The target is a bacterial tautomerase family protein: MPLVRISLRRGKSAQHIAAIRNSVYRAMVEAFNVPQNDRFILVHQHDTEEFDYDPNYLDVPRTDDLVIIQIACNNTRTIEQKKAFYQRTAELLSKEPGLRPQDVFINLLETGKENWSFGNGVAQYA

Starting antibody Fv, each chain numbered sequentially: VH: QVQLQQSGPELVRPGASVKMSCKASGYTFTSGYMHWVKQRPGQALEWIGMIYPRRGSITLNQKFRGKATLNVDKSSNTAYMQLSSLTSEDSAVYYCAREDGAYTYWGQGTTLTVSS VL: DIQMTQSPASLSASVGETVTITCRASENILFLVTWYQQKQGKSPQLLVYNANRLKEGVPSRFSGSGSGTQFSLKINSLQPEDFGGYFCQHDLKLPYTFGGGTKLEVK

Backbone model:
Amino acid sequence: MPLVRISLRRGKSAQHIAAIRNSVYRAMVEAFNVPQNDRFILVHQHDTEEFDYDPNYLDVPRTDDLVIIQIACNNTRTIEQKKAFYQRTAELLSKEPGLRPQDVFINLLETGKENWSFGNGVAQYA
Amino acid sequence: QVQLQQSGPELVRPGASVKMSCKASGYTFTSGYMHWVKQRPGQALEWIGMIYPRRGSITLNQKFRGKATLNVDKSSNTAYMQLSSLTSEDSAVYYCAREDGAYTYWGQGTTLTVSS
Amino acid sequence: DIQMTQSPASLSASVGETVTITCRASENILFLVTWYQQKQGKSPQLLVYNANRLKEGVPSRFSGSGSGTQFSLKINSLQPEDFGGYFCQHDLKLPYTFGGGTKLEVK
Repeated sequence: MPLVRISLRRGKSAQHIAAIRNSVYRAMVEAFNVPQNDRFILVHQHDTEEFDYDPNYLDVPRTDDLVIIQIACNNTRTIEQKKAFYQRTAELLSKEPGLRPQDVFINLLETGKENWSFGNGVAQYA
Repeated sequence: QVQLQQSGPELVRPGASVKMSCKASGYTFTSGYMHWVKQRPGQALEWIGMIYPRRGSITLNQKFRGKATLNVDKSSNTAYMQLSSLTSEDSAVYYCAREDGAYTYWGQGTTLTVSS
Repeated sequence: DIQMTQSPASLSASVGETVTITCRASENILFLVTWYQQKQGKSPQLLVYNANRLKEGVPSRFSGSGSGTQFSLKINSLQPEDFGGYFCQHDLKLPYTFGGGTKLEVK
């Protein structure tokens, strides 16, 4: 179960935003074996003053087209699966919507099954 | 259409400085990086550095720290590179190049000849 | 710094032939390679980015391939305008570095 938060600058088209959501989901299906009925993706658009980033951290040059992708997920994936996910996400986003790979920023937030409540105040995984 | 018009050829003496320009048109000047690249015959191209005009951030190749200084003038859509303490090793063609999304566009080059 | 080793340094071919130019990266650069054409006395022109993506307007006889550390630029059915210089660049991290170039000459 991944919960995805995608942050970017305001001003992109609905098609651009949809391409980002679809590419990220496809990468999760391929690299993390996410099932078809497990899709929770929020997009957060920010005005200029609410989107501060380092343009060259770790020698990766970034532009205002930067997309930051945070994924909360259970701690069930190997290092190899995570590396495959990072690479595949950058590849897919570079095709649709055509992002520079340097503008694809990913952070995984791993947690345990007891840390989810999907409704009704129930811990469905615990 | 993206155009990068570079300043004309320079003939200078060793020890001098030179400032060359790269005037941009056909796109939003502040929306991408401007790069500078050195080309000598018989050698691989060398990336000198880049500047992001919107934020004013500069990154230089360590080989060119103390040699190259990068600036922009946003009001004229022009990037500048100054080379200091010139030697014969600085004789080359210098390109500006601009990223526009995944594409890279190049200026026509500025030839620098350092001769005693 | 990542080293890009390009081969061959020069290549003679006839119009209508197919040629392949290769680049090897000193470390894994994933798919992050760019190919340029540079004709004598002219500025570089983008051909291929992200290993296998053609710039709009580049003829389909050009193709890029590879991943990891081994990359190729292939030119099918050479035309007279294809003779000139070619070089690769990695885009993984700064500083960017370039292959030594390939001079493609008419036989």

All structures and binding effects here are predictions, not measurements, and may be mistaken.

## Round 1

Q: Light F31 lies against target Q87, A90, E91 and P101, while light L94 touches target P61 and shares a backbone hydrogen bond with D59. What does light F31L+L94W do?

A: It ranks far worse than the start. No reliable pose emerges, so contacts cannot explain why.

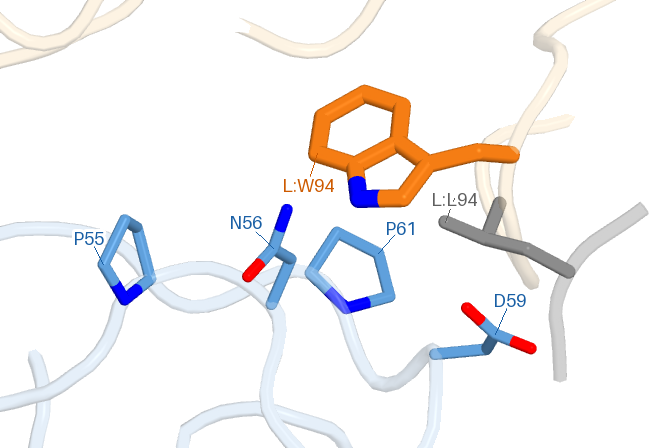
Light L94W near target P55, N56, D59 and P61, with the old side chain gray, the new orange and the target blue. The close-ups each come from a single predicted structure, whose polar contacts are dashed; only those that persist from model to model count as bonds in the text.

## Round 2

Q: Heavy Y52 touches target T63 and hydrogen-bonds to the D64 backbone; light F31 covers target Q87, A90, E91 and P101. How does heavy Y52F + light F31Y fare?

A: The modelled interface deteriorates. Heavy F52 moves to target P55, and light Y31 keeps only target E91 and P101. Either removing one hydroxyl or adding the other could disturb the fit.

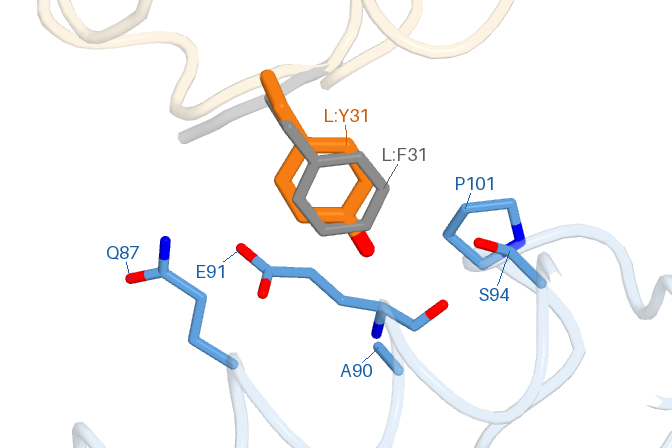
Light F31Y near target Q87, A90, E91 and P101.

## Round 3

Q: Heavy R55 forms a salt bridge with target D52 and hydrogen-bonds to the Y53 backbone; light K93 touches target D59. What follows from heavy R55K + light K93R?

A: The pair ranks better and becomes the running best. Heavy K55 gives up both bonds and rests against target Y53 and P55, while light R93 still meets target D59. Both charges survive, and the contacts leave the gain unexplained.

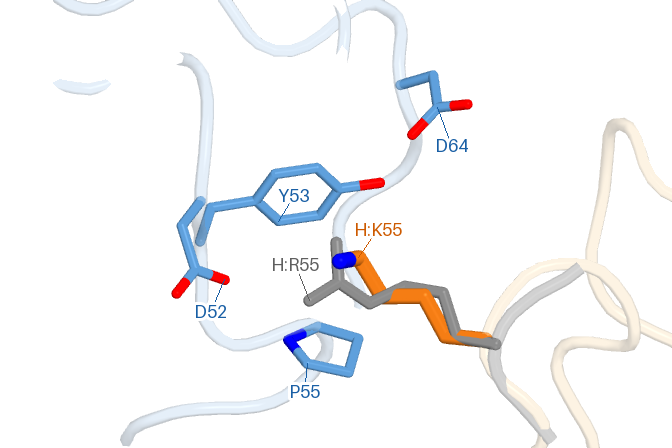
Heavy R55K near target D52, Y53 and P55.

## Round 4

Q: Heavy Y33 lies along target P61, R62 and T63, hydrogen-bonding to the P55 and R62 backbones; heavy I58 grazes target N56. What about heavy Y33R+I58N?

A: It is predicted to be very harmful. Heavy N58 makes no lasting contact. Heavy R33 bonds to the target P61 backbone but sits near target R100, where like charges probably repel.

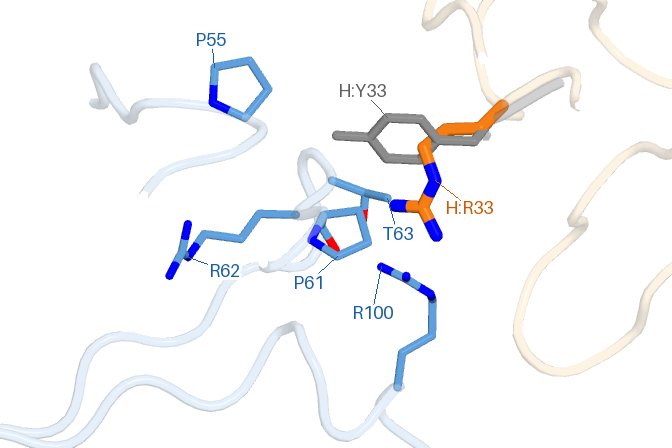
Heavy Y33R near target P61, R62, T63 and R100.

## Round 5

Q: Heavy Y33 hydrogen-bonds to the target loop around P61, and heavy A102 just reaches target R100. How does heavy Y33L+A102L compare?

A: The modelled interface improves, and both mutations join the running best. Heavy L33 loses the hydrogen bonds but keeps target P61 and T63, while heavy L102 reaches target S94 and G98. Nonpolar packing may outweigh the lost bonds, though neither leucine is tested alone.

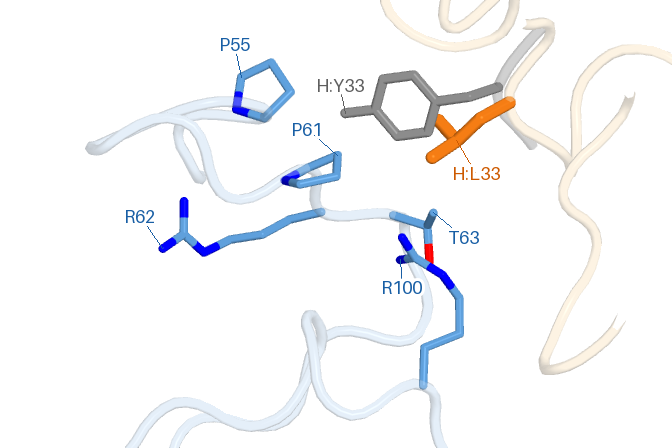
Heavy Y33L near target P55, P61, R62 and T63.

## Round 6

Q: Heavy E99 forms a salt bridge with target R100, which heavy G101 only brushes. What does heavy E99L+G101L bring?

A: It ranks worse than the running best. Heavy L101 settles against target R100 and P101, but heavy L99 cannot form the salt bridge. The added packing apparently fails to replace the charge pair.

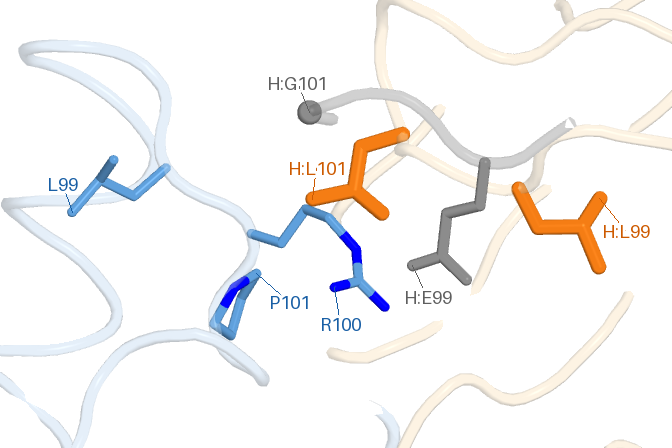
Heavy E99L+G101L near target L99, R100 and P101, with the old binder overlaid on the new pose.

## Round 7

Q: Heavy L102 meets target S94 and G98, and light L94 meets target D59 and P61. What happens with heavy L102T + light L94I?

A: The pair is predicted to be harmful. Light I94 preserves its contacts, while heavy T102 only skims the target. Threonine may be too short, although isoleucine's branching could also matter.

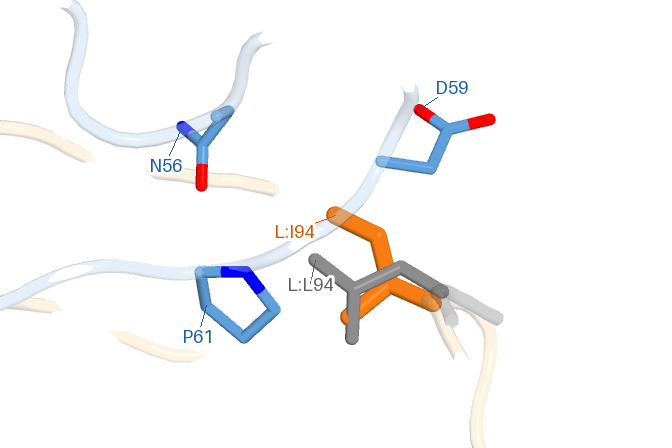
Light L94I near target N56, D59 and P61.

## Round 8

Q: Light L32 rests on target P101, and light N50 grazes target S94 and P101. Where does light L32P+N50Q rank?

A: It ranks far worse. Light P32 keeps its contact and light Q50 bonds to the target L99 backbone, but heavy M50 and Y52 lose their hold on target P61, T63 and D64. Proline may reshape its loop and shift the binder.

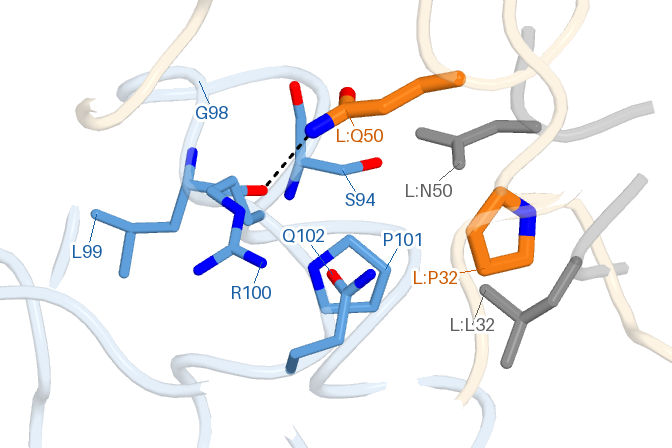
Light L32P+N50Q near target S94, L99 and P101.

## Round 9

Q: Heavy K55 touches target Y53, and light R93 touches target D59. What is the effect of heavy K55F + light R93Y?

A: The modelled interface deteriorates sharply. Heavy F55 stays on target Y53, light Y93 moves to target V60, and heavy D100 approaches the like-charged target D65. Removing two positive charges beside this acidic stretch is a plausible cause.

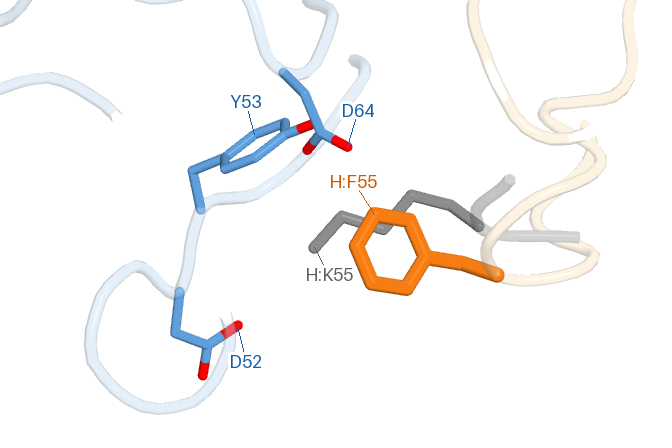
Heavy K55F near target D52, Y53 and D64.

## Round 10

Q: Heavy Y52 engages target T63 and D64; light F31 spans target Q87, A90, E91 and P101. How does heavy Y52A + light F31R do?

A: It is predicted to be strongly harmful. Heavy A52 touches target P55 instead, and light R31 has only slight contact with target E91. Neither seems able to replace a ring's broad packing surface.

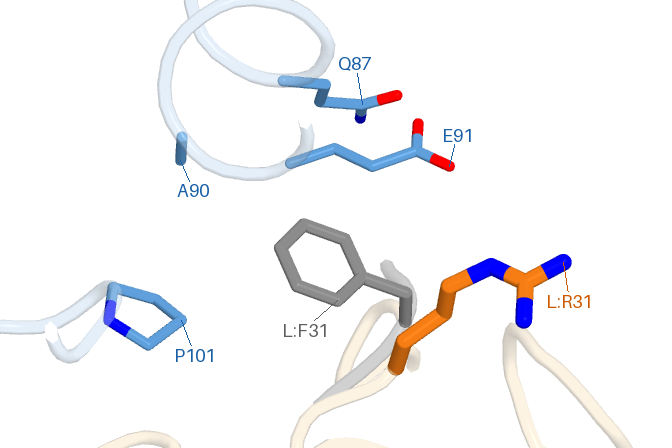
Light F31R near target Q87, A90, E91 and P101.

## Round 11

Q: Heavy L33 contacts target P61 and T63, and light R93 contacts target D59. What comes of heavy L33I + light R93K?

A: It ranks about the same, so the running best stays. Heavy I33 retains only target T63, and light K93 retains target D59. These swaps probably preserve enough of the nonpolar surface and charge.

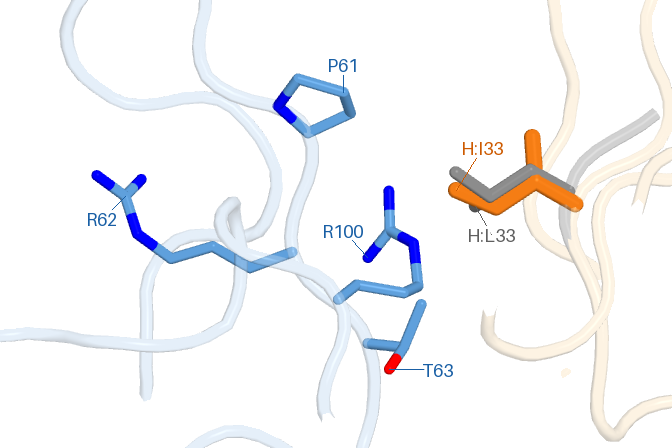
Heavy L33I near target P61, R62 and T63.

## Round 12

Q: Heavy Y52 touches target T63 and bonds to the D64 backbone; light R93 adjoins target D59. What about heavy Y52F + light R93Y?

A: The pair is predicted to be harmless, but is not kept. Heavy F52 keeps target T63 without the hydrogen bond, and light Y93 meets target V60. Heavy K55 gains a salt bridge to target D52, perhaps compensating. This casts suspicion on light F31Y in round 2 and heavy K55F in round 9.

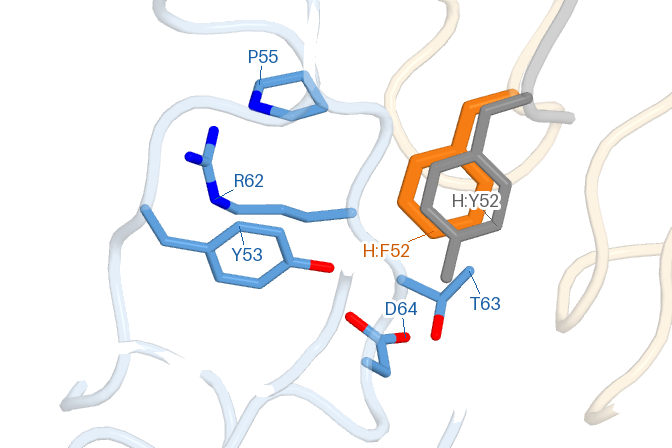
Heavy Y52F near target Y53, P55, T63 and D64.

## Round 13

Q: Light L32 sits against target P101, and light R53 against target K95. How does light L32W+R53K fare?

A: It ranks worse. Light W32 contacts target A90 and P101, while light F31 loses both, suggesting crowding. Light K53 also puts its charge near target K95, which may add repulsion.

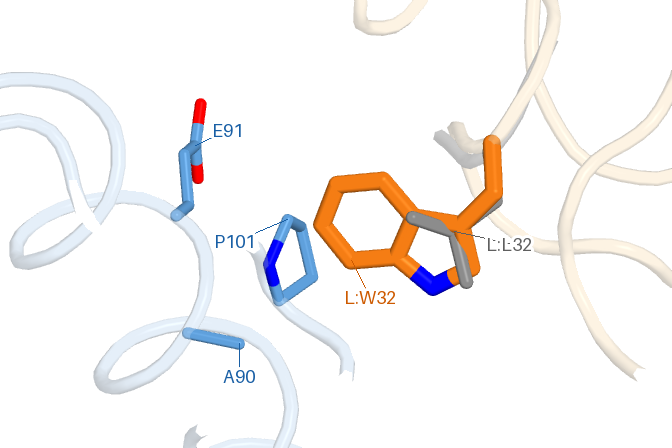
Light L32W near target A90, E91 and P101.

## Round 14

Q: Light L30 touches target Q87, and the light D91 backbone hydrogen-bonds to target Q102. What does light L30V+D91T do?

A: It is predicted to be helpful and becomes the running best. Both contacts persist, and heavy K55 regains target P55. The contacts explain little, though neutral threonine may be easier to bury than aspartate.

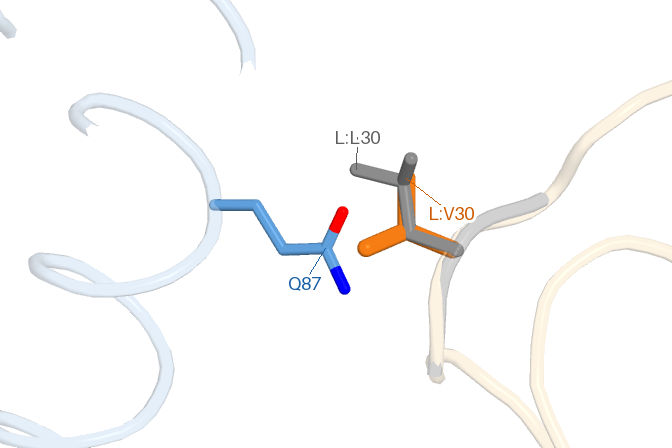
Light L30V near target Q87.

## Round 15

Q: Light R53 lies against target K95, and the light T91 backbone bonds to target Q102. What follows from light R53N+T91V?

A: The ranking hardly moves, and neither mutation is kept. Light N53 only brushes target K95, and light Y96 loses its bond to target Q102. Light V91 keeps its own, presumably because a backbone bond needs no polar side chain.

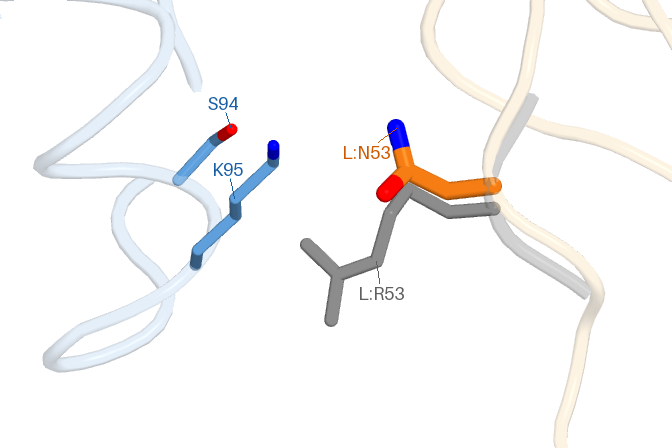
Light R53N near target S94 and K95.

## Round 16

Q: Heavy E99 pairs with target R100, and light R93 touches target D59. How does heavy E99P + light R93Q compare?

A: The modelled interface deteriorates greatly. Light Q93 holds its contact, but heavy P99 has no stable partner and heavy Y52 leaves target T63 and D64. The lost salt bridge and proline's backbone constraint are likely contributors.

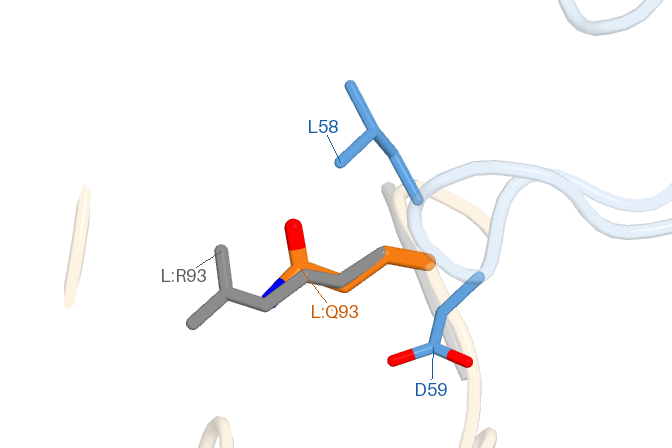
Light R93Q near target L58 and D59.

## The final design

The best design comes from round 14 and carries heavy Y33L+R55K+A102L and light L30V+D91T+K93R. It ranks far better than the start, with a confidently predicted interface.

Final sequence: VH: QVQLQQSGPELVRPGASVKMSCKASGYTFTSGLMHWVKQRPGQALEWIGMIYPRKGSITLNQKFRGKATLNVDKSSNTAYMQLSSLTSEDSAVYYCAREDGLYTYWGQGTTLTVSS VL: DIQMTQSPASLSASVGETVTITCRASENIVFLVTWYQQKQGKSPQLLVYNANRLKEGVPSRFSGSGSGTQFSLKINSLQPEDFGGYFCQHTLRLPYTFGGGTKLEVK

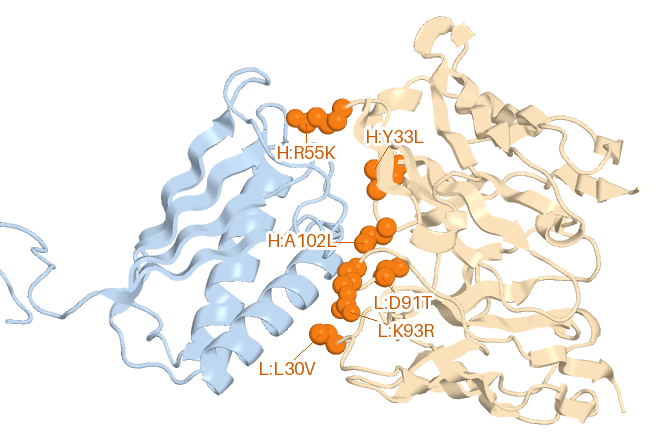
The final complex, with the target pale blue, the binder pale orange and the mutated side chains as orange spheres.

## What this target wants

On the heavy chain, the predictions favor E99 opposite target R100, a medium aliphatic residue at 33 by target P61 and T63, and leucine at 102 reaching target G98. They also favor a ring at heavy 52 and positive residues at heavy 54 and 55, near target D64 and D52.

On the light chain, they favor F31 against target A90, E91 and P101, flanked by the modestly sized light V30 and L32. Light L94 suits target D59 and P61, and a small neutral residue fits light 91, while light 93 appears more flexible.

Because mutations come in pairs, individual preferences remain inferences. The predictions argue against arginine at heavy 33, losing the charge at heavy 55 or 99, replacing light F31 or L94, and proline or tryptophan at light 32.